# Mutating a minibinder against a PPOX class enzyme

Our target is a PPOX class probable F420-dependent enzyme from Actinomycetota.

Here is its sequence: MADLNEAVVQRLLEGRNHAVISTHTQDGAIHSAVVWVNVEDGMPAVNSAIGRRWPANAERDSRVTLLVYDPANPYEYVEIRGRATGRTAGADDHIDRLAQKYLGVDRYPFRAEGERRITYLVEPELVRHQQQ

And here is our starting minibinder: SDGYSPEQQRTARRLMREIHRFASNGQMTMENAQRLIRLLVRAHENGQISREQYRRLLRELKRDFRPFFFDQ

Folding the sequences together gives this model.
Amino acid sequence: MADLNEAVVQRLLEGRNHAVISTHTQDGAIHSAVVWVNVEDGMPAVNSAIGRRWPANAERDSRVTLLVYDPANPYEYVEIRGRATGRTAGADDHIDRLAQKYLGVDRYPFRAEGERRITYLVEPELVRHQQQ
Amino acid sequence: SDGYSPEQQRTARRLMREIHRFASNGQMTMENAQRLIRLLVRAHENGQISREQYRRLLRELKRDFRPFFFDQ
């Protein structure tokens, strides 16, 4: 079992790696989505628009799993199980920081009119690091 | 303020051609997607294309490079 603070775990979270967030649907299934991830306030952080499916799932049931892997070495990955807490304060700046990380632009360019952003911070309960 | 100048129309057509050129030439890489995004952002910031042209070009870029873009 790994610790969130280990350098290898932090490297995968801070690298330009895509993540998968898995949330629980109301009928008990798992919904998975590809997301951008970084570290905010010492926790894995993801962003979405209010009203989308995985944020609505996470608001109803905060249990989430993040999977982050290195696309250059897909057998190296981190699984983080934890609880997601939504935060609207600073979420516009957060999606811009993610756009800087993943796209290299100052502002997230794909916002819709009237869209409201939300950050989910994931407090870890279990961290696994697998490598070959 | 309300319409497109001839210069803006020429610039928007040129940028659209660049997007399609990379898509048709098999040059759909993350690096090229980022370069195109930066070109569109710069052109809009410099007034070389209107806000509506910018939005249209971004939608086209997202469609043509879909494997590199996910709705966040």

Every structure and binding outcome I describe is a computed prediction, and none comes from an experiment.

## Design 1: Gln34→Lys

The Gln34→Lys variant is predicted to bind about as well as the start. On binder helix 2, glutamine rests against target Leu103 and hydrogen-bonds to the backbone of Tyr102. Lysine keeps the packing, but loses that bond and brings a positive charge near target Arg16, apparently at little net cost. The start remains our incumbent, the best design so far.

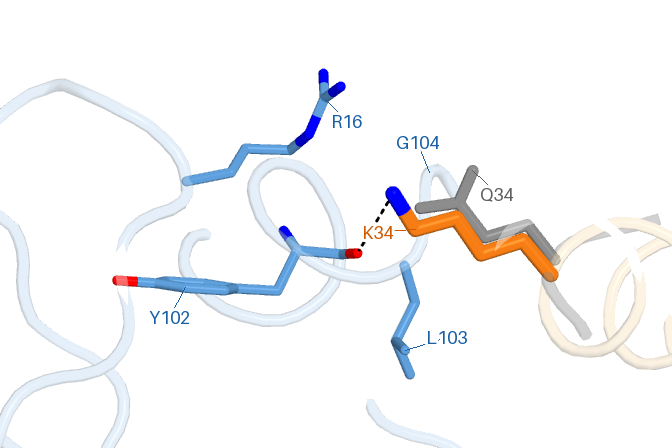
Gln34→Lys, with the old side chain in gray, the new in orange, and target Arg16, Tyr102 and Leu103 in blue. Dashes in these pictures mark polar contacts in a single prediction; the text goes by what most predictions agree on, which may be fewer bonds.

## Design 2: Met30→Phe, Arg38→Gln, Gln72→Asn

With Met30→Phe, Arg38→Gln and Gln72→Asn, predicted binding is stronger than the incumbent's. Met30 and Arg38 only grazed the target. Now Phe30 lays its ring against target His18, and the Gln38 amide hydrogen-bonds to the backbone of target Leu103.

In the binder's tail, the shorter Asn72 trades a hydrogen bond to the target backbone at Trp36 for one at Val34, while its neighbor Asp71 gains a salt bridge to target Arg52. Any of these could help, and we carry all three mutations forward.

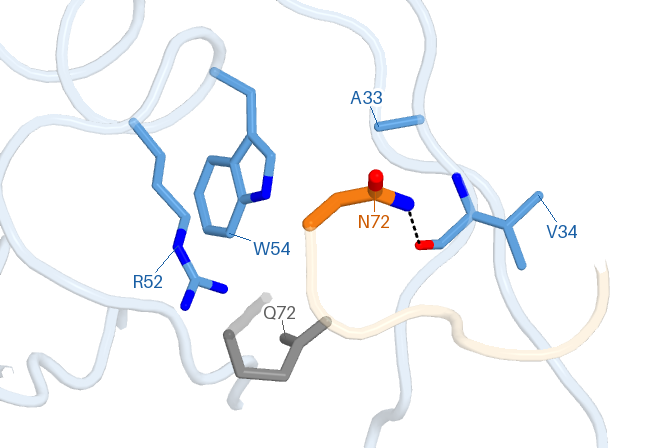
Gln72→Asn beside target Ala33, Val34, Arg52 and Trp54.

## Design 3: Val41→Ala, Phe70→Ile, Asp71→Pro

Give the binder Val41→Ala, Phe70→Ile and Asp71→Pro, and it is expected to bind worse. Alanine hardly reaches target Val105, which valine sat against, and isoleucine loses phenylalanine's hold on target His18 and Val34. Proline gives up salt bridges to target Arg52 and Arg117, and the binder shifts position. With so many losses together, we cannot single out a cause.

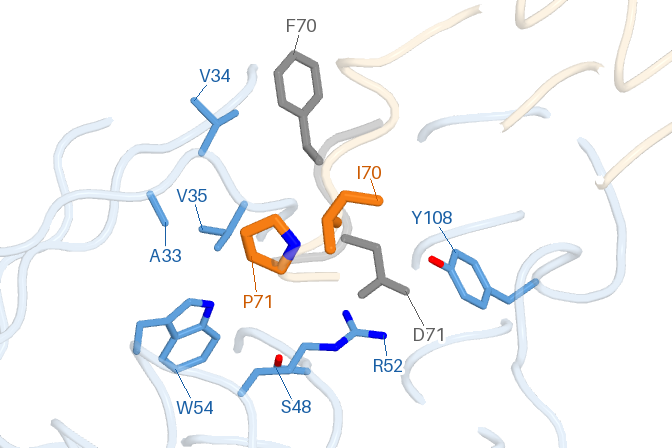
Asp71→Pro and Phe70→Ile near target Val34, Arg52 and Tyr108.

## Design 4: Phe30→Trp, Lys62→Ile, Asn72→Asp

Per the model, Phe30→Trp, Lys62→Ile and Asn72→Asp probably lower affinity sharply. No reliable bound structure emerges, so we reason from the incumbent. There, Phe30 meets target His18, Lys62 lies along target Phe110, and Asn72 bonds to the backbone of target Val34. Aspartate's side chain cannot donate a hydrogen bond as asparagine's can, which may be part of the trouble.

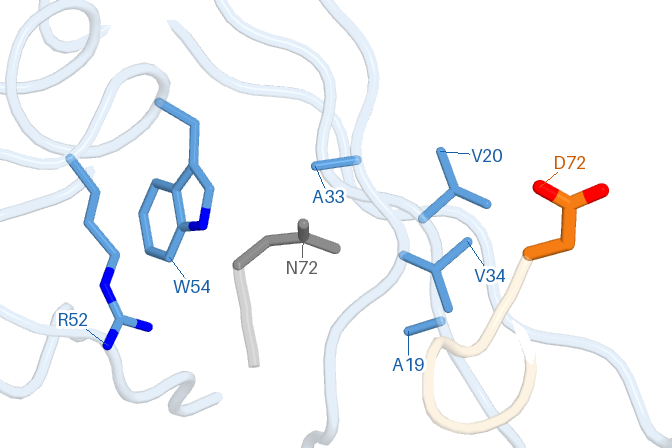
Asn72→Asp with target Ala33, Val34, Arg52 and Trp54.

## Design 5: Val41→Met, Phe69→Met

Next we make Val41→Met and Phe69→Met. The predicted outcome is a decline in binding. Both positions keep their target partners, Val105 and Phe110 respectively, and Met41 even reaches target Arg107. Elsewhere, though, binder Phe30 leaves target His18, and Asp71 loses its hydrogen bond to target Tyr108. Perhaps flexible methionines seat the binder less precisely.

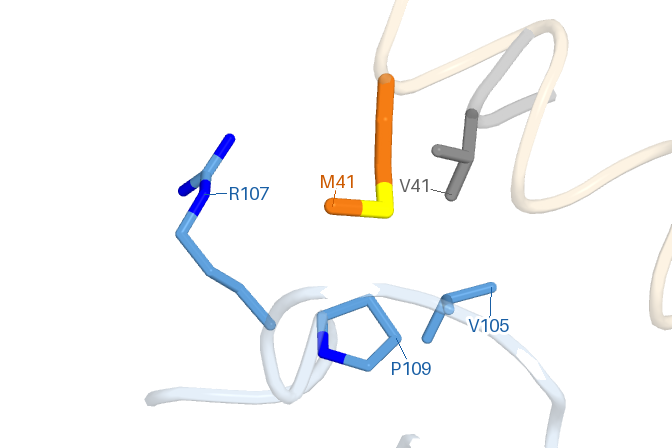
Val41→Met beside target Val105, Arg107 and Pro109.

## Design 6: Ile37→Phe, Tyr54→Val, Lys62→Leu

The variant with Ile37→Phe, Tyr54→Val and Lys62→Leu is predicted to bind far more weakly, and its placement is uncertain. In the incumbent, Ile37 nestles against target Leu103 and Phe110, Lys62 also touches Phe110, and Tyr54 just brushes target Pro109. A ring at 37 may crowd this hydrophobic patch, although the other mutations could contribute.

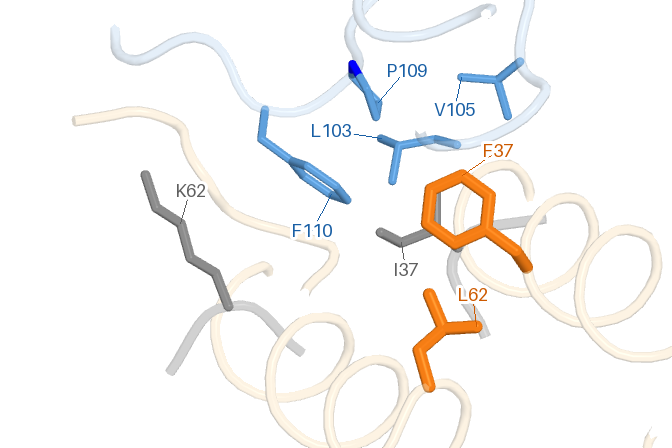
Ile37→Phe and Lys62→Leu around target Leu103, Pro109 and Phe110.

## Design 7: Gln34→Asp, Ile37→Tyr, Asp71→Glu

With Gln34→Asp, Ile37→Tyr and Asp71→Glu, modelled binding is much weaker, with no dependable complex to inspect. Aspartate cannot replace Gln34 as a donor to the backbone of target Tyr102, and glutamate lengthens the side chain paired with target Arg52 and Arg117. Notice, too, another ring at 37, so crowding is again plausible.

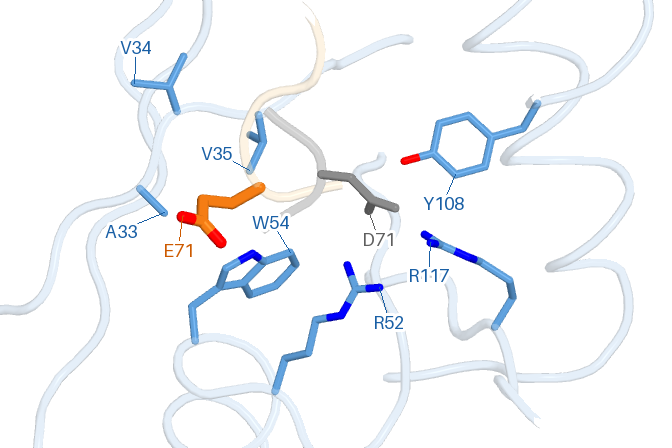
Asp71→Glu among target Arg52, Tyr108 and Arg117.

## Design 8: Gln38→Glu, Leu61→Val

If the binder receives Gln38→Glu and Leu61→Val, it is expected to bind far worse. We get no convincing placement. Gln38 hydrogen-bonds to the backbone of target Leu103, presumably as a donor, a role glutamate cannot fill. Leu61 has no lasting target contact here, but valine is a poorer helix former and might unsettle binder helix 3.

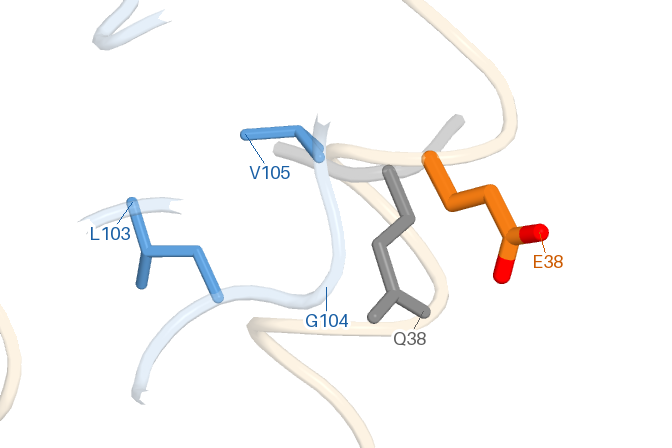
Gln38→Glu beside target Leu103, Gly104 and Val105.

## Design 9: Lys62→Ile, Phe69→Met

By the model's account, Lys62→Ile and Phe69→Met probably cut affinity severely, leaving the bound arrangement unresolved. Both original side chains lean on target Phe110. Remember that lysine has a long hydrocarbon stem that can lie along a ring. A branched isoleucine may fit that surface poorly, just as the binder loses its own ring at 69.

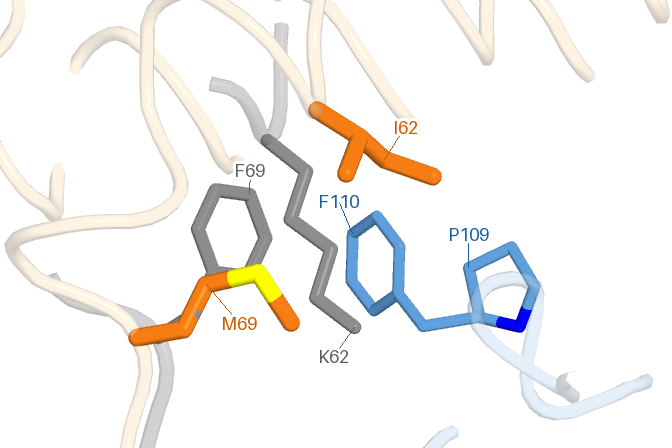
Lys62→Ile and Phe69→Met near target Pro109 and Phe110.

## Design 10: Phe30→Gly, Leu58→Tyr, Phe69→Trp

Now we make Phe30→Gly, Leu58→Tyr and Phe69→Trp. The computed outcome is a steep decline, without a trustworthy structure. Glycine removes the ring that met target His18. The other mutations add bulk where Leu58 fits against target Pro109 and Phe110, and Phe69 against Phe110. We may be emptying one spot while overfilling another.

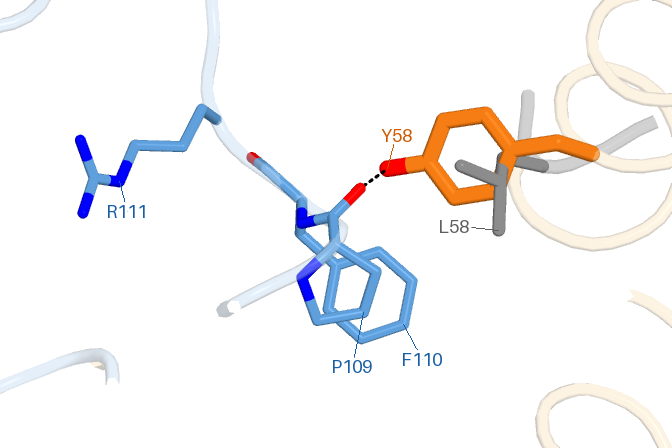
Leu58→Tyr with target Pro109, Phe110 and Arg111.

## Design 11: Phe22→Leu, Phe68→Val, Phe70→Pro

The variant with Phe22→Leu, Phe68→Val and Phe70→Pro is predicted to bind on par with the incumbent. Binder positions 22 and 68 make no regular target contact before or after. Phe70 touched target His18 and Val34, whereas proline lies along Val34, Val35 and Trp36. The tail seems to swap comparable contacts, and we keep the incumbent.

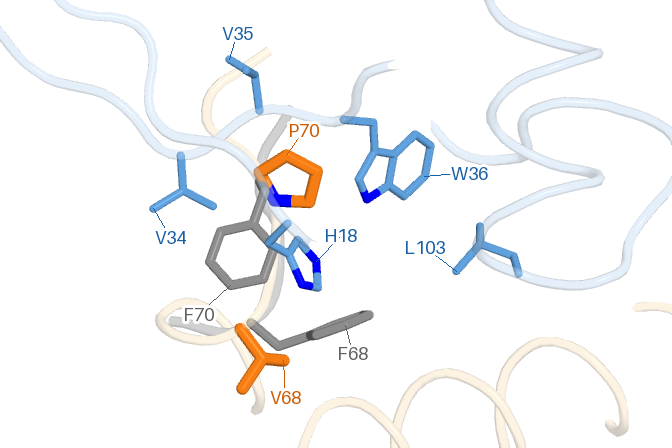
Phe70→Pro and Phe68→Val with target His18, Val34, Val35 and Trp36.

## Design 12: Arg55→Asn, Lys62→Phe, Asp71→Gln

With Arg55→Asn, Lys62→Phe and Asp71→Gln, expected binding is far weaker, and the binder cannot be placed reliably. Arg55 had no stable target partner, while Gln71 lacks the charge that paired with target Arg52 and Arg117. Every design replacing Lys62 beside target Phe110 has fallen sharply. That is suggestive, but each carries other mutations.

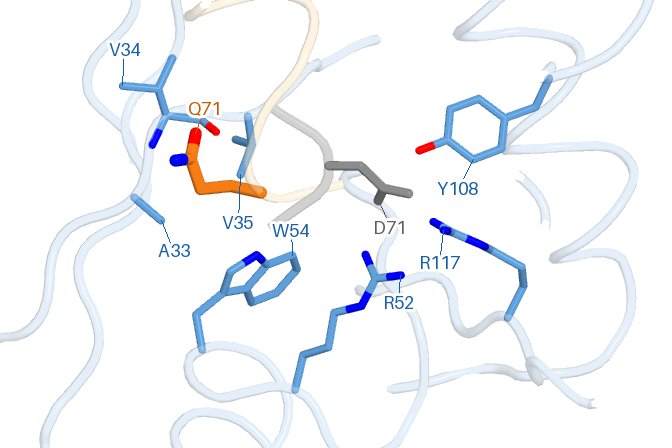
Asp71→Gln among target Arg52, Tyr108 and Arg117.

## Design 13: Asn25→Gln, Ile37→Thr

Give the binder Asn25→Gln and Ile37→Thr, and it is predicted to bind worse. Neither residue at 25 engages the target consistently, so I suspect position 37. Isoleucine pressed against target Leu103 and Phe110, whereas the smaller, more polar threonine only skims Leu103, Val105 and Pro109. Binder Phe30 also slips off target His18.

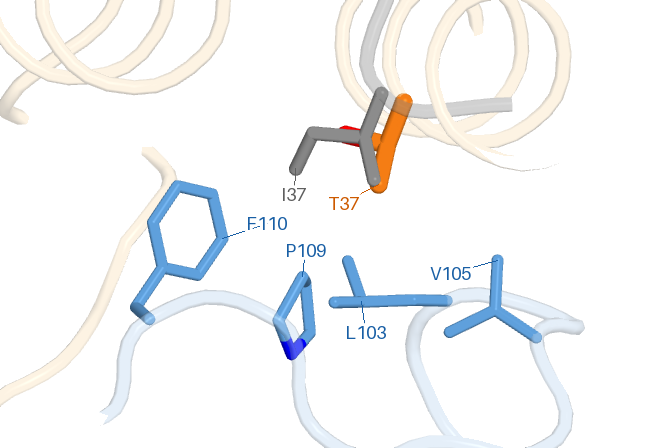
Ile37→Thr facing target Leu103, Val105, Pro109 and Phe110.

## Design 14: Phe30→Ser, Ile37→Tyr, Val41→Ile

Per the model, Phe30→Ser, Ile37→Tyr and Val41→Ile probably reduce affinity greatly, and no clear binding mode appears. Serine gives up the ring against target His18, while positions 37 and 41 grow beside target Leu103 and Val105. This fits our suspicion that 37 lacks room for a ring, without isolating it.

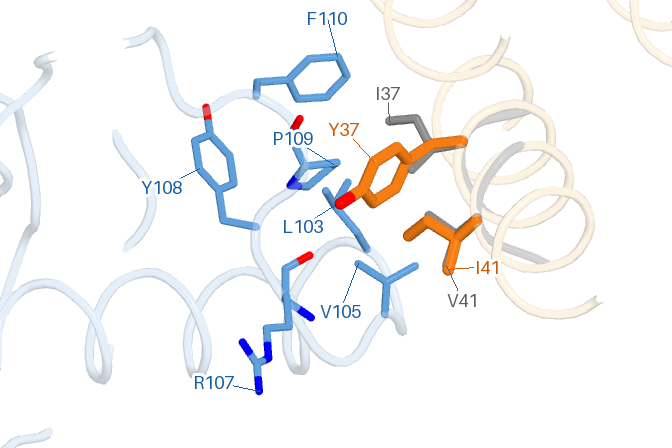
Ile37→Tyr and Val41→Ile near target Leu103, Val105 and Phe110.

## Design 15: Leu58→Glu, Asn72→Met

Here we make Leu58→Glu and Asn72→Met. The predicted outcome is a large drop in binding, with no credible complex. Glutamate puts a charge where leucine covered the target's nonpolar Pro109 and Phe110. Methionine removes the amide that bonded to the backbone of target Val34. Either mismatch could be costly.

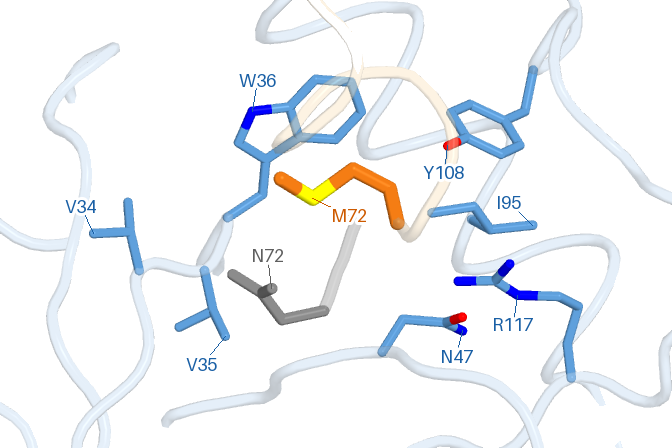
Asn72→Met with target Val34, Val35, Trp36 and Tyr108.

## Design 16: Gln34→Arg

The Gln34→Arg variant is predicted to bind more strongly than the incumbent. Arginine keeps glutamine's contact with target Leu103 and its hydrogen bond to the Tyr102 backbone. Where glutamine hydrogen-bonded to target Arg16, arginine lies against it, and binder Glu31 gains a salt bridge to Arg16 that may offset the like charges.

Recall that lysine, tried on the starting binder, lost the backbone bond and brought no gain. So arginine's flat, hydrogen-bonding tip probably matters more than its charge. We carry Arg34 forward.

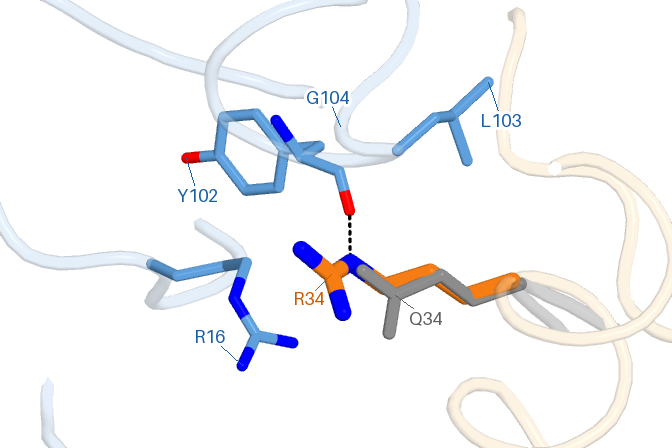
Gln34→Arg beside target Arg16, Tyr102 and Leu103.

## Design 17: Asp71→Ser

In the Asp71→Ser variant, predicted binding is about as strong as the incumbent's. The salt bridges to target Arg52 and Arg117 disappear, but serine hydrogen-bonds to the backbone of target Val34, and binder Asn72 moves to target Trp36. Those salt bridges therefore look replaceable, which cautions us against blaming earlier declines on their loss. The incumbent stays.

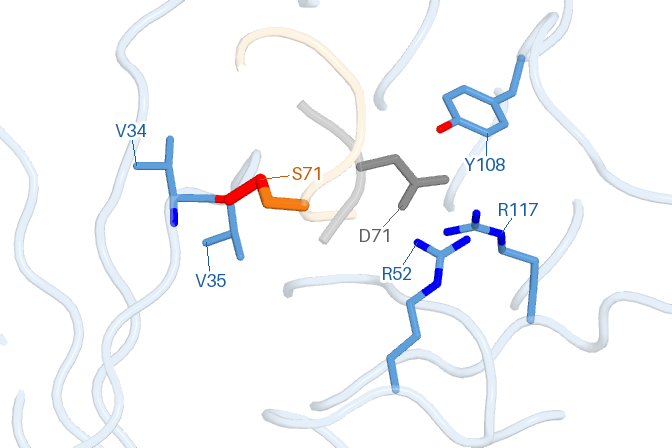
Asp71→Ser among target Val34, Arg52, Tyr108 and Arg117.

## Design 18: Ala33→Phe, Ile37→Thr

If the binder receives Ala33→Phe and Ile37→Thr, it is expected to bind better. Binder Ala33 made no sustained contact, but phenylalanine reaches target Leu103 and Phe110, the pair Ile37 covered. Thr37 still touches target Phe110, and binder Leu61 replaces Lys62 against that ring. Asp71 loses its salt bridge to target Arg52.

Thr37 was part of a design predicted to be weaker earlier, so I infer that Phe33 supplies the missing packing, perhaps using space threonine frees. Neither is tested alone, and both go forward.

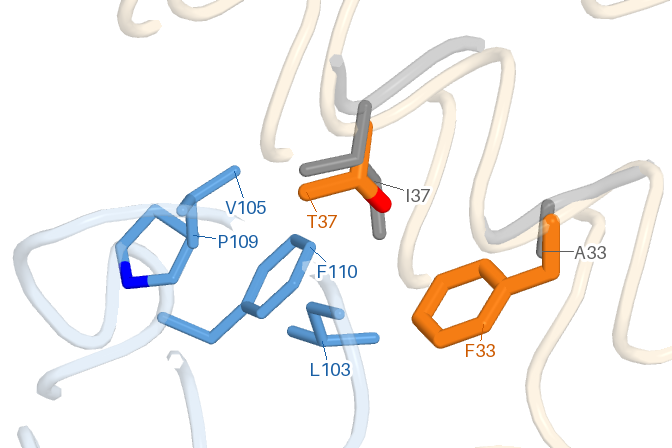
Ala33→Phe and Ile37→Thr facing target Leu103, Val105, Pro109 and Phe110.

## Design 19: Gly3→Asn, Asp71→Ser

According to the model, Gly3→Asn and Asp71→Ser probably leave affinity about the same. Binder position 3 has no persistent target contact either way. Serine exchanges aspartate's packing against target Ala33 for packing and a hydrogen bond at Val34, keeping the backbone link to target Trp54. The trade again looks even, so the incumbent stands.

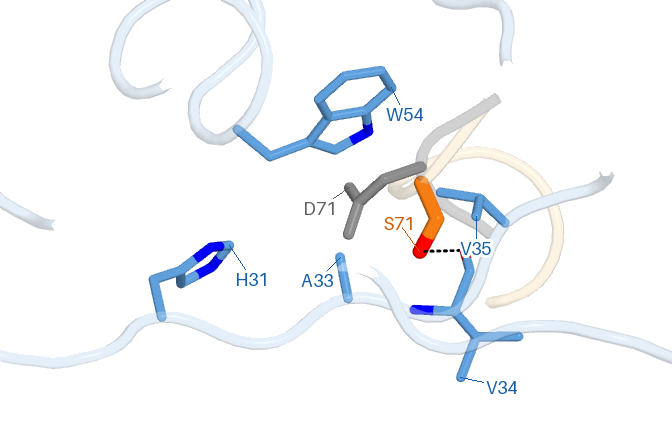
Asp71→Ser beside target Ala33, Val34 and Trp54.

## What this target wants from a binder

Our best overall is design 18, predicted to bind far better than the start, with a confidently modelled interface. It carries Met30→Phe, Ala33→Phe, Gln34→Arg, Ile37→Thr, Arg38→Gln and Gln72→Asn.

Here is its sequence: SDGYSPEQQRTARRLMREIHRFASNGQMTFENFRRLTQLLVRAHENGQISREQYRRLLRELKRDFRPFFFDN

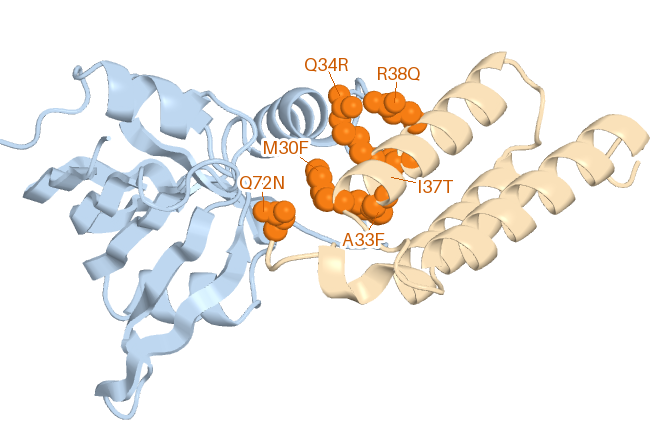
The final complex, with the target pale blue, the binder pale orange, and side chains that differ from the start as orange spheres.

First, the predictions favor fitted hydrophobic cover over target Leu103, Val105, Pro109 and Phe110. The binder supplies phenylalanines at 30, 33 and 69, valine at 41, and leucines at 58 and 61, with Phe30 also reaching target His18. At 37 they favor isoleucine, or threonine when Phe33 accompanies it.

Second, they favor hydrogen-bond donors facing the target backbone: binder Arg34 for Tyr102 and Gln38 for Leu103, with Glu31 pairing with target Arg16. The binder's tail, lying along target residues 33 to 35, is more adaptable. It ends in Asn72, accepts aspartate or serine at 71, and appears to take phenylalanine or proline at 70.

The warnings are less certain, because those mutations come in groups. Still, the predictions favor avoiding rings at binder position 37, tiny side chains at 30, acids at 38 or 58, extra bulk at 58 or 69, and methionine at 69, and they suggest leaving Lys62 in place.